The target was a DUF1018 domain-containing protein.

Target sequence: MISTRQLKILQSLLVRRFNDREARLAFLSSLVCRELGSSKELTEDEAFKVLDWLGYNYSNEAYFDSHSTQHLSILAKCHELGWVHEATPRIPDLQRLGRWLLSKKCPVQKPLKEMTSKEVSKVIGALEKIIEKRYEKK

Starting nanobody (VHH), numbered sequentially along the chain: QVQLQESGGGLVQAGGSLRLSCAASGTISNIIADGWYRQAPGKEREFVATIQSDGRIGYADSVKGRFTISRDNAKNTVYLQMNSLKPEDTAVYYCAVVDYSGRLEMYWGQGTQVTVSS

Structure prediction before any mutation:
């Protein structure tokens, strides 16, 4: 199912493009190739495809405070996960992080700079679990 | 701008068939999806069928098994074959196109009347 943060972003983008609910639903139904009674009926994957088509900048979710040791810890975990730019691997890929922050795998559904210290700790813990799983044999 | 022209509507007896056409012209960039919608008097416009550039097809439950959507890419034309027509299929049928030119735009035809008599 579509995440809470995905839904908020999608509705904001669609309101700017379509004057009424019928027009918005026709647009979404055409893009996902099935009848929709509500934008809440989108899957997480369908929502990402629509956001990609609408040109959403996922780095908006991942802007960080360089003075926060917790935010810097998240960036270090991105580096460990290989979420880095191909040409400049020392730099974390904020598009990749932002996309993950929008997903239901992230325990906190808000932009990184809007999170409390407690919320950021939950995000760090979730990323640590992903890193641990990568080192476990399948 | 994409311009859409529907054709093929008309009056038909219940159990009969019609084939609707929608020709796209003008400045076409990259059509992502084509579709058909319909609107009966006093009702909201409703989804009927869509066909995507990757070949995926979707139908409303009310028309599955009776209607078939198809596309001729060379002509930029989408078709709706409507079989086993019922009086409740009576509506104005609109085609719609989602086109991507660096941004997504949705275009609508002016509609074609389909009337199914009993």
């Amino acid at each position: 199912m579509i995440s809470t943060r995905q839904l908020k972003i999608l509705q904001s983008l669609l309101v700017r493009r379509f004057n009424d609910r019928e027009a918005r639903l026709a647009f979404l139904s055409s893009l996902v190739c099935r009848e929709l009674g509500s934008s809440k009926e989108l899957t997480e994957d369908e929502a990402f495809k629509v956001l990609d088509w609408l040109g959403y900048n996922y780095s908006n979710e991942a802007y960080f405070d360089s003075h926060s040791t917790q935010h810097l810890s998240i960036l270090a975990k991105c580096h460990e996960l290989g979420w880095v730019h191909e040409a400049t691997p020392r730099i974390p890929d904020l598009q990749r992080l932002g996309r993950w922050l929008l997903s239901k795998k992230c325990p906190v559904q808000k932009p990184l700079k809007e999170m409390t210290s407690k919320e950021v700790s939950k995000v760090i813990g979730a990323l640590e679990k992903i890193i641990e799983k990568r080192y476990e044999k399948k | 701008q994409v311009q859409l022209q529907e054709s093929g509507g008309g009056l038909v007896q219940a159990g009969g068939s019609l084939r609707l056409s929608c020709a796209a012209s003008g400045t076409i960039s990259n059509i992502i999806a084509d579709g058909w919608y319909r609107q009966a008097p006093g009702k909201e416009r409703e989804f009927v069928a869509t066909i995507q550039s990757d070949g995926r097809i979707g139908y409303a439950d009310s028309v599955k098994g009776r209607f078939t959507i198809s596309r001729d890419n060379a002509k930029n034309t989408v078709y709706l074959q409507m079989n086993s027509l019922k009086p409740e299929d009576t509506a104005v049928y609109y085609c719609a196109v989602v086109d991507y030119s660096g941004r997504l735009e949705m275009y609508w035809g002016q509609g074609t009347q389909v009337t199914v008599s009993s």

All structures and effects on binding described here were computed rather than measured.

The first step applied Q52I+I57V+E105W to the starting nanobody, the initial reference, and was predicted to impair binding. In CDR2, Q52 had hydrogen-bonded to the backbone of target S30 and L31. Isoleucine still lay against target C33 but could not make these bonds, and binder Y100 also lost its packing with target W53. Position 57 stayed marginal, and W105 in CDR3 found no lasting partner. The lost interactions may have contributed, but no single mutation could be blamed.

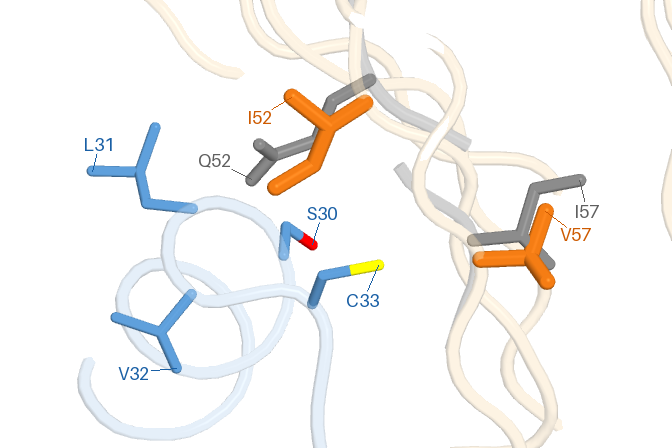
Q52I and I57V near target S30, L31, V32 and C33, with old side chains in gray, new ones in orange and target residues in blue. Here and below, any dashes link polar atoms that lie close in one sampled model; a bond that most other predictions lack is treated as absent in the text.

Step 2, Q52V+L104Y+E105G, was predicted to impair binding severely. In the reference, L104 of CDR3 rested against target F27 and W53 while its backbone hydrogen-bonded to target R17. Tyrosine added bulk and a hydroxyl at this aromatic patch, and valine removed the amide at position 52. The variant could not be placed reliably on the target, so its contacts were unknown.

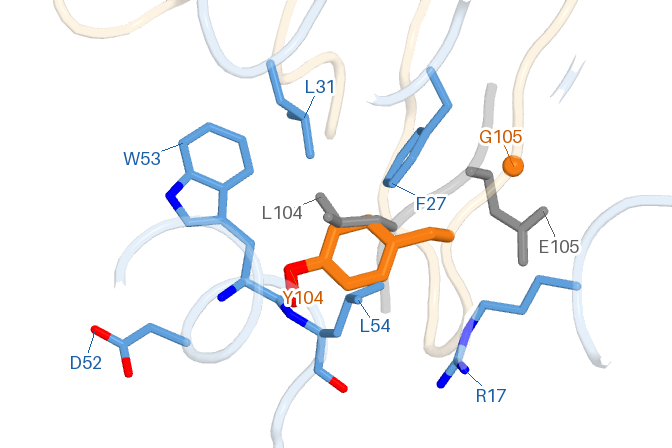
L104Y and E105G beside target R17, F27, L31, W53 and L54.

A large predicted impairment also followed I32N+L104P in step 3, which gave no dependable complex. Both I32, in CDR1, and L104 had offered hydrophobic surface to target W53. Asparagine is polar, and proline restricts the backbone and lacks its amide hydrogen, so either could have disturbed this region.

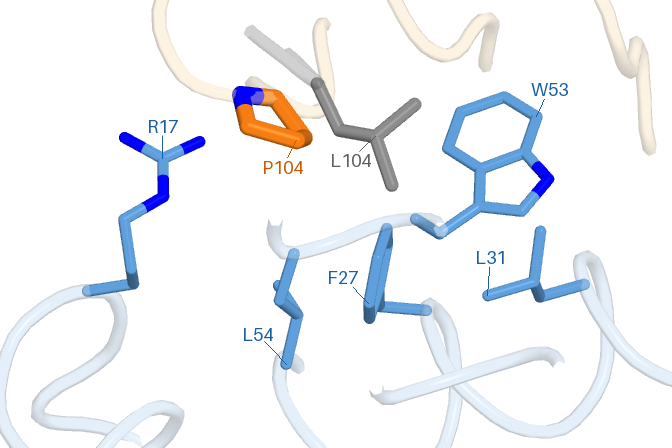
L104P with target R17, F27, L31, W53 and L54.

In step 4, G58Q+Y100H was predicted to impair binding strongly. G58 of CDR2 had only grazed target C33, whereas Y100 of CDR3 had leaned on target W53. The new binding geometry was uncertain. A side chain at position 58 may have been hard to accommodate, although the smaller, more polar ring at 100 could also have mattered.

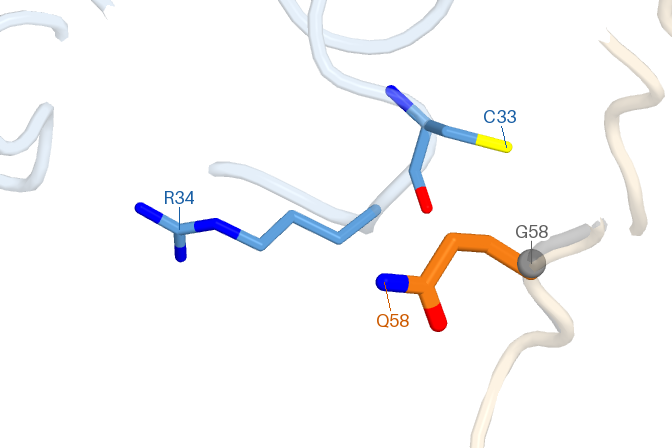
G58Q, overlaid on the reference pose, near target C33 and R34.

Step 5 introduced I57L+L104F and greatly impaired predicted binding. Both mutations preserved hydrophobicity, yet no convincing arrangement emerged. Because I57 had been peripheral and L104 was seated against target F27 and W53, a poor fit of the larger, flat phenylalanine was a plausible cause. The starting design remained the reference.

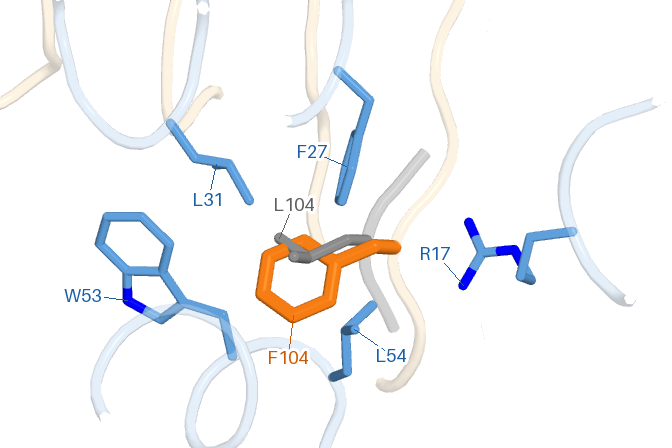
L104F among target R17, F27, L31, W53 and L54.

T50A+R56K+V98I, in step 6, was predicted to improve binding. V98 of CDR3 had scarcely reached target F27, S30 and L31, and isoleucine, one carbon larger, packed against them. In CDR2, R56 had placed a positive charge near target K49, whereas K56 lay against target C33, which A50 also continued to touch. Binder I32 gained contact with target L31, and the backbone of target S30 now bonded to framework Y37 instead of binder Q52. Fuller packing and less repulsion were both reasonable explanations, and all three mutations entered the new reference.

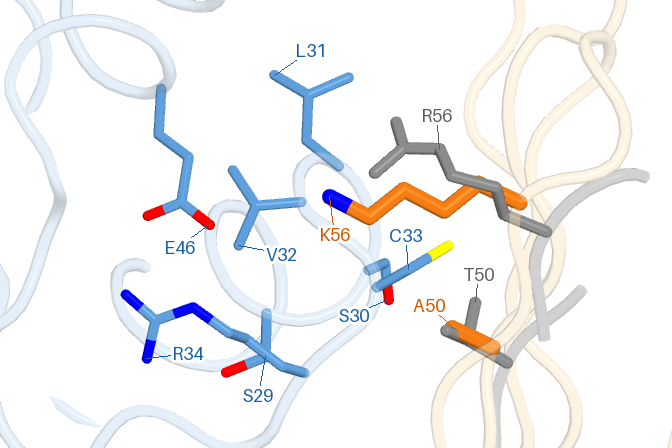
T50A and R56K beside target residues S29 to R34 and E46.

Against this reference, K56G+G58R+Y100V in step 7 was predicted to impair binding severely, and the binder's position was unresolved. The mutations removed the lysine that had met target C33 and the ring that had met target W53. They also put arginine near target R34, where crowding or repulsion was possible. As in step 4, positions 58 and 100 changed together.

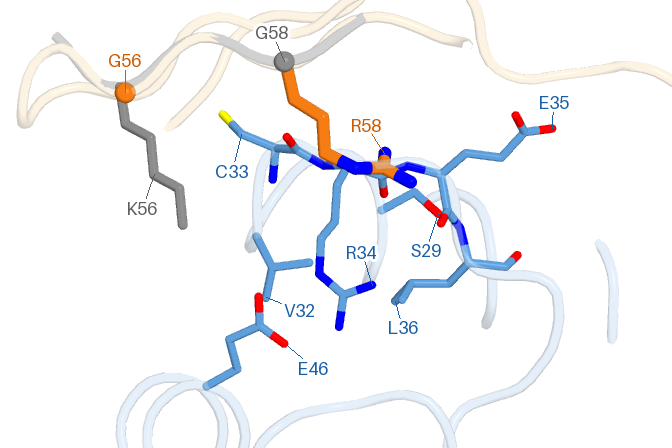
G58R and K56G, overlaid on the reference pose, near target C33, R34, E35 and E46.

For I32L+A33L+Q52I in step 8, the prediction was again a large impairment, without a trustworthy structure. Binder A33, in CDR1, had sat just within reach of target S30, and leucine may have been too big for that space. The other mutations reshaped the side chain facing target L31 and W53 and removed the amide bonded to the L31 backbone.

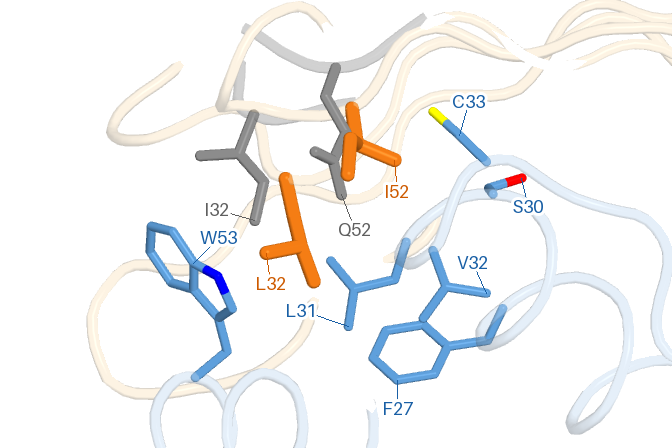
Q52I and I32L, overlaid on the reference pose, near target S30, L31, C33 and W53.

Step 9, Q52L+Y100I, left predicted binding essentially unchanged and was not kept. L52 exchanged the hydrogen bond to target L31 for nonpolar contact with that residue and stayed against target C33. I100 made no persistent contact. Either the packing of Y100 on target W53 was dispensable, or the leucine made up for it.

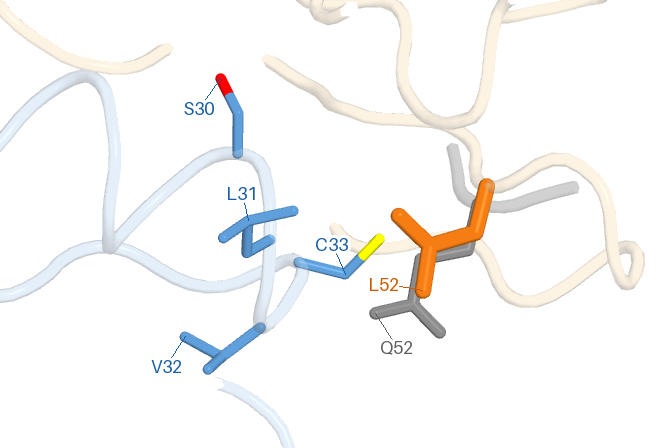
Q52L next to target S30, L31, V32 and C33.

In step 10, I51S+I98K+R103Q was predicted to impair binding heavily. No reliable complex was obtained, but in the reference I51 and R103 had only brushed target C33 and R17, respectively, while I98 lay against target F27, S30 and L31. Placing a charged lysine on this largely nonpolar surface was the likeliest cost.

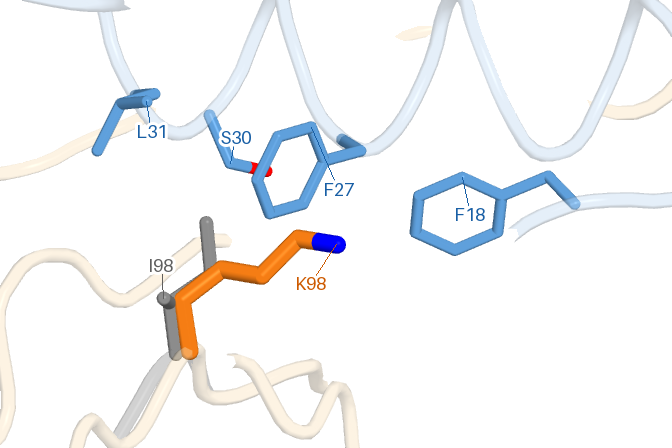
I98K, overlaid on the reference pose, with target F18, F27, S30 and L31.

Step 11 combined I51V+L104Y, which was predicted to impair binding. V51 stayed at the fringe of the interface. Y104 preserved the backbone bond to target R17 and the packing with target F27 and W53, but binder I32 lost contact with target L31, as did binder Y100 with target W53. The larger ring may have fitted only at its neighbours' expense, consistent with the earlier aromatic replacements of L104.

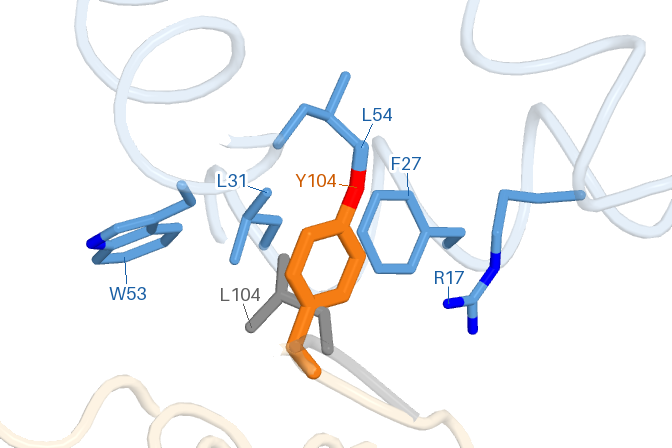
L104Y beside target R17, F27, L31, W53 and L54.

Predicted binding was greatly impaired by A33D+I57L+R103K in step 12, and the binding mode could not be established. The mutations at 57 and 103 were conservative and affected residues with little target contact. Suspicion therefore fell on A33D, which would bring a carboxylate close to target S30 and L31 with no evident countercharge.

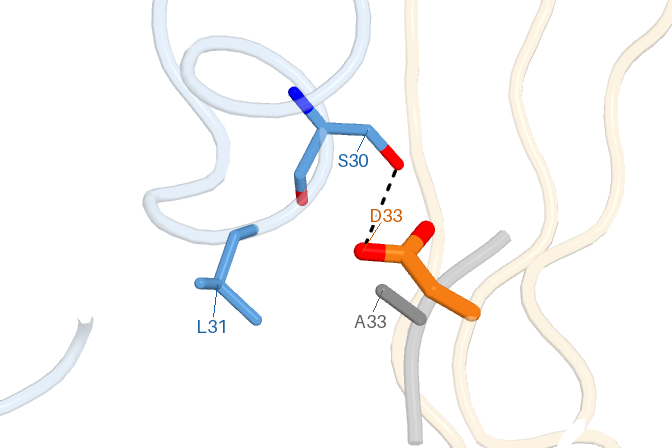
A33D facing target S30 and L31.

With I32S+Q52I+I57F in step 13, predicted binding stayed about the same. S32 gave up packing with target L31 and W53, but I52 now reached those residues as well as target C33, while F57 remained peripheral. In the framework, F47 gained contact with target C33 and E44 was no longer close to the like charge of target E22. Binder Y100 lost contact with target W53. Gains and losses appeared to cancel, and the step 6 design remained the reference.

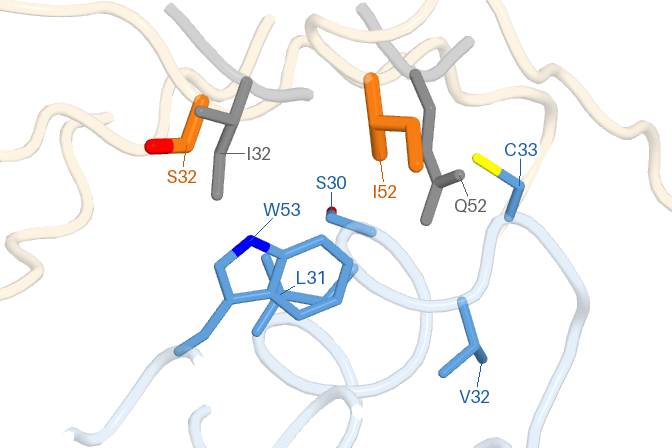
Q52I and I32S near target S30, L31, C33 and W53.

Step 14, I32V+I51A+Q52N, was predicted to improve binding and supplied the next reference. The shorter N52 kept the hydrogen bond to the target L31 backbone and the contact with target C33. V32 held on to target W53 but not L31, which binder A33 now touched. A51 only skimmed target S30 and C33, and Y100 lost its packing with target W53. Smaller side chains may have let the loops settle more easily, but the contacts did not clearly explain the gain.

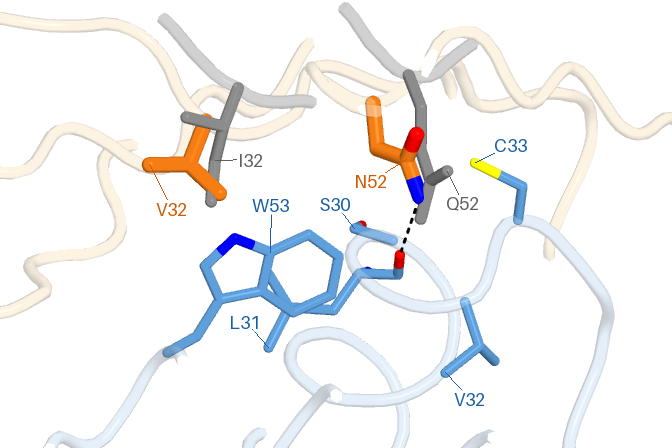
Q52N and I32V with target S30, L31, C33 and W53.

In step 15, A50T+D99G was also predicted to improve binding, and both mutations were kept. The restored threonine hydrogen-bonded to the backbone of target S30, which an alanine side chain cannot do, and gave up packing with target C33. Position 99 in CDR3 had no stable target contact before or after, but nearby Y100 gained a hydrogen bond to the target W53 backbone and L104 reached target L54. Binder V32 picked up target L31, while binder A33 lost target S30. Glycine may have allowed CDR3 to adjust, although its effect could not be separated from that of T50.

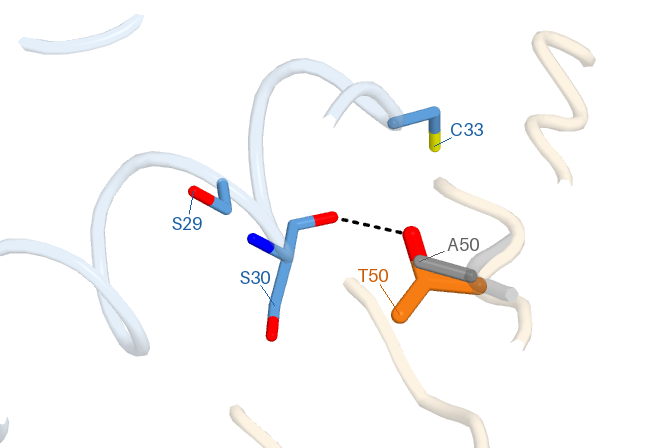
A50T beside target S29, S30 and C33.

The step 15 design was the best overall. It differed from the start by I32V+I51A+Q52N+R56K+V98I+D99G, had a confidently modelled interface and was predicted to bind far better.

Final sequence: QVQLQESGGGLVQAGGSLRLSCAASGTISNIVADGWYRQAPGKEREFVATANSDGKIGYADSVKGRFTISRDNAKNTVYLQMNSLKPEDTAVYYCAVIGYSGRLEMYWGQGTQVTVSS

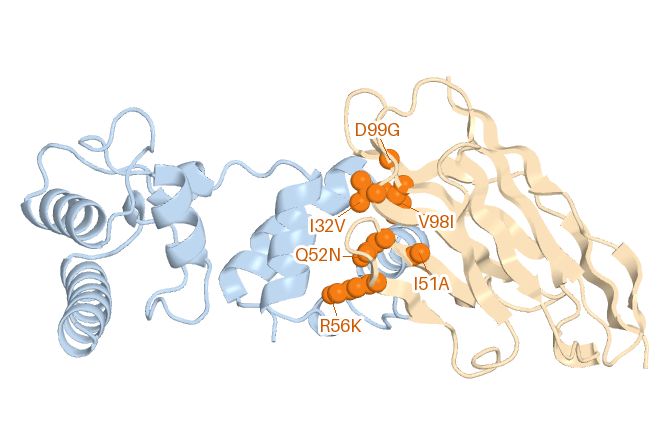
The final complex, with the target in pale blue, the binder in pale orange and side chains that differ from the start as orange spheres.

Overall, the predictions favored a binder that covered target F27, L31, W53 and L54 with moderately sized aliphatic side chains: isoleucine at 98, leucine at 104, valine or isoleucine at 32 and alanine at 33, supported by M106. Around this patch they favored hydrogen bonds to the target backbone, from binder Y37 to A26, T50 to S30, N52 to L31 and Y100 to W53. Position 52 also accepted leucine or isoleucine in some combinations, without a net gain. Framework F47 covered target S29 and C33 to E35, W108 met target A26, the L104 backbone bonded to target R17, and the unmutated D54 formed a salt bridge with target K49.

The predictions disfavored aromatic residues or proline at binder position 104, lysine at 98, bulk or charge at 33 and long side chains in place of G58. Each of these preferences was inferred from mutations made in combination.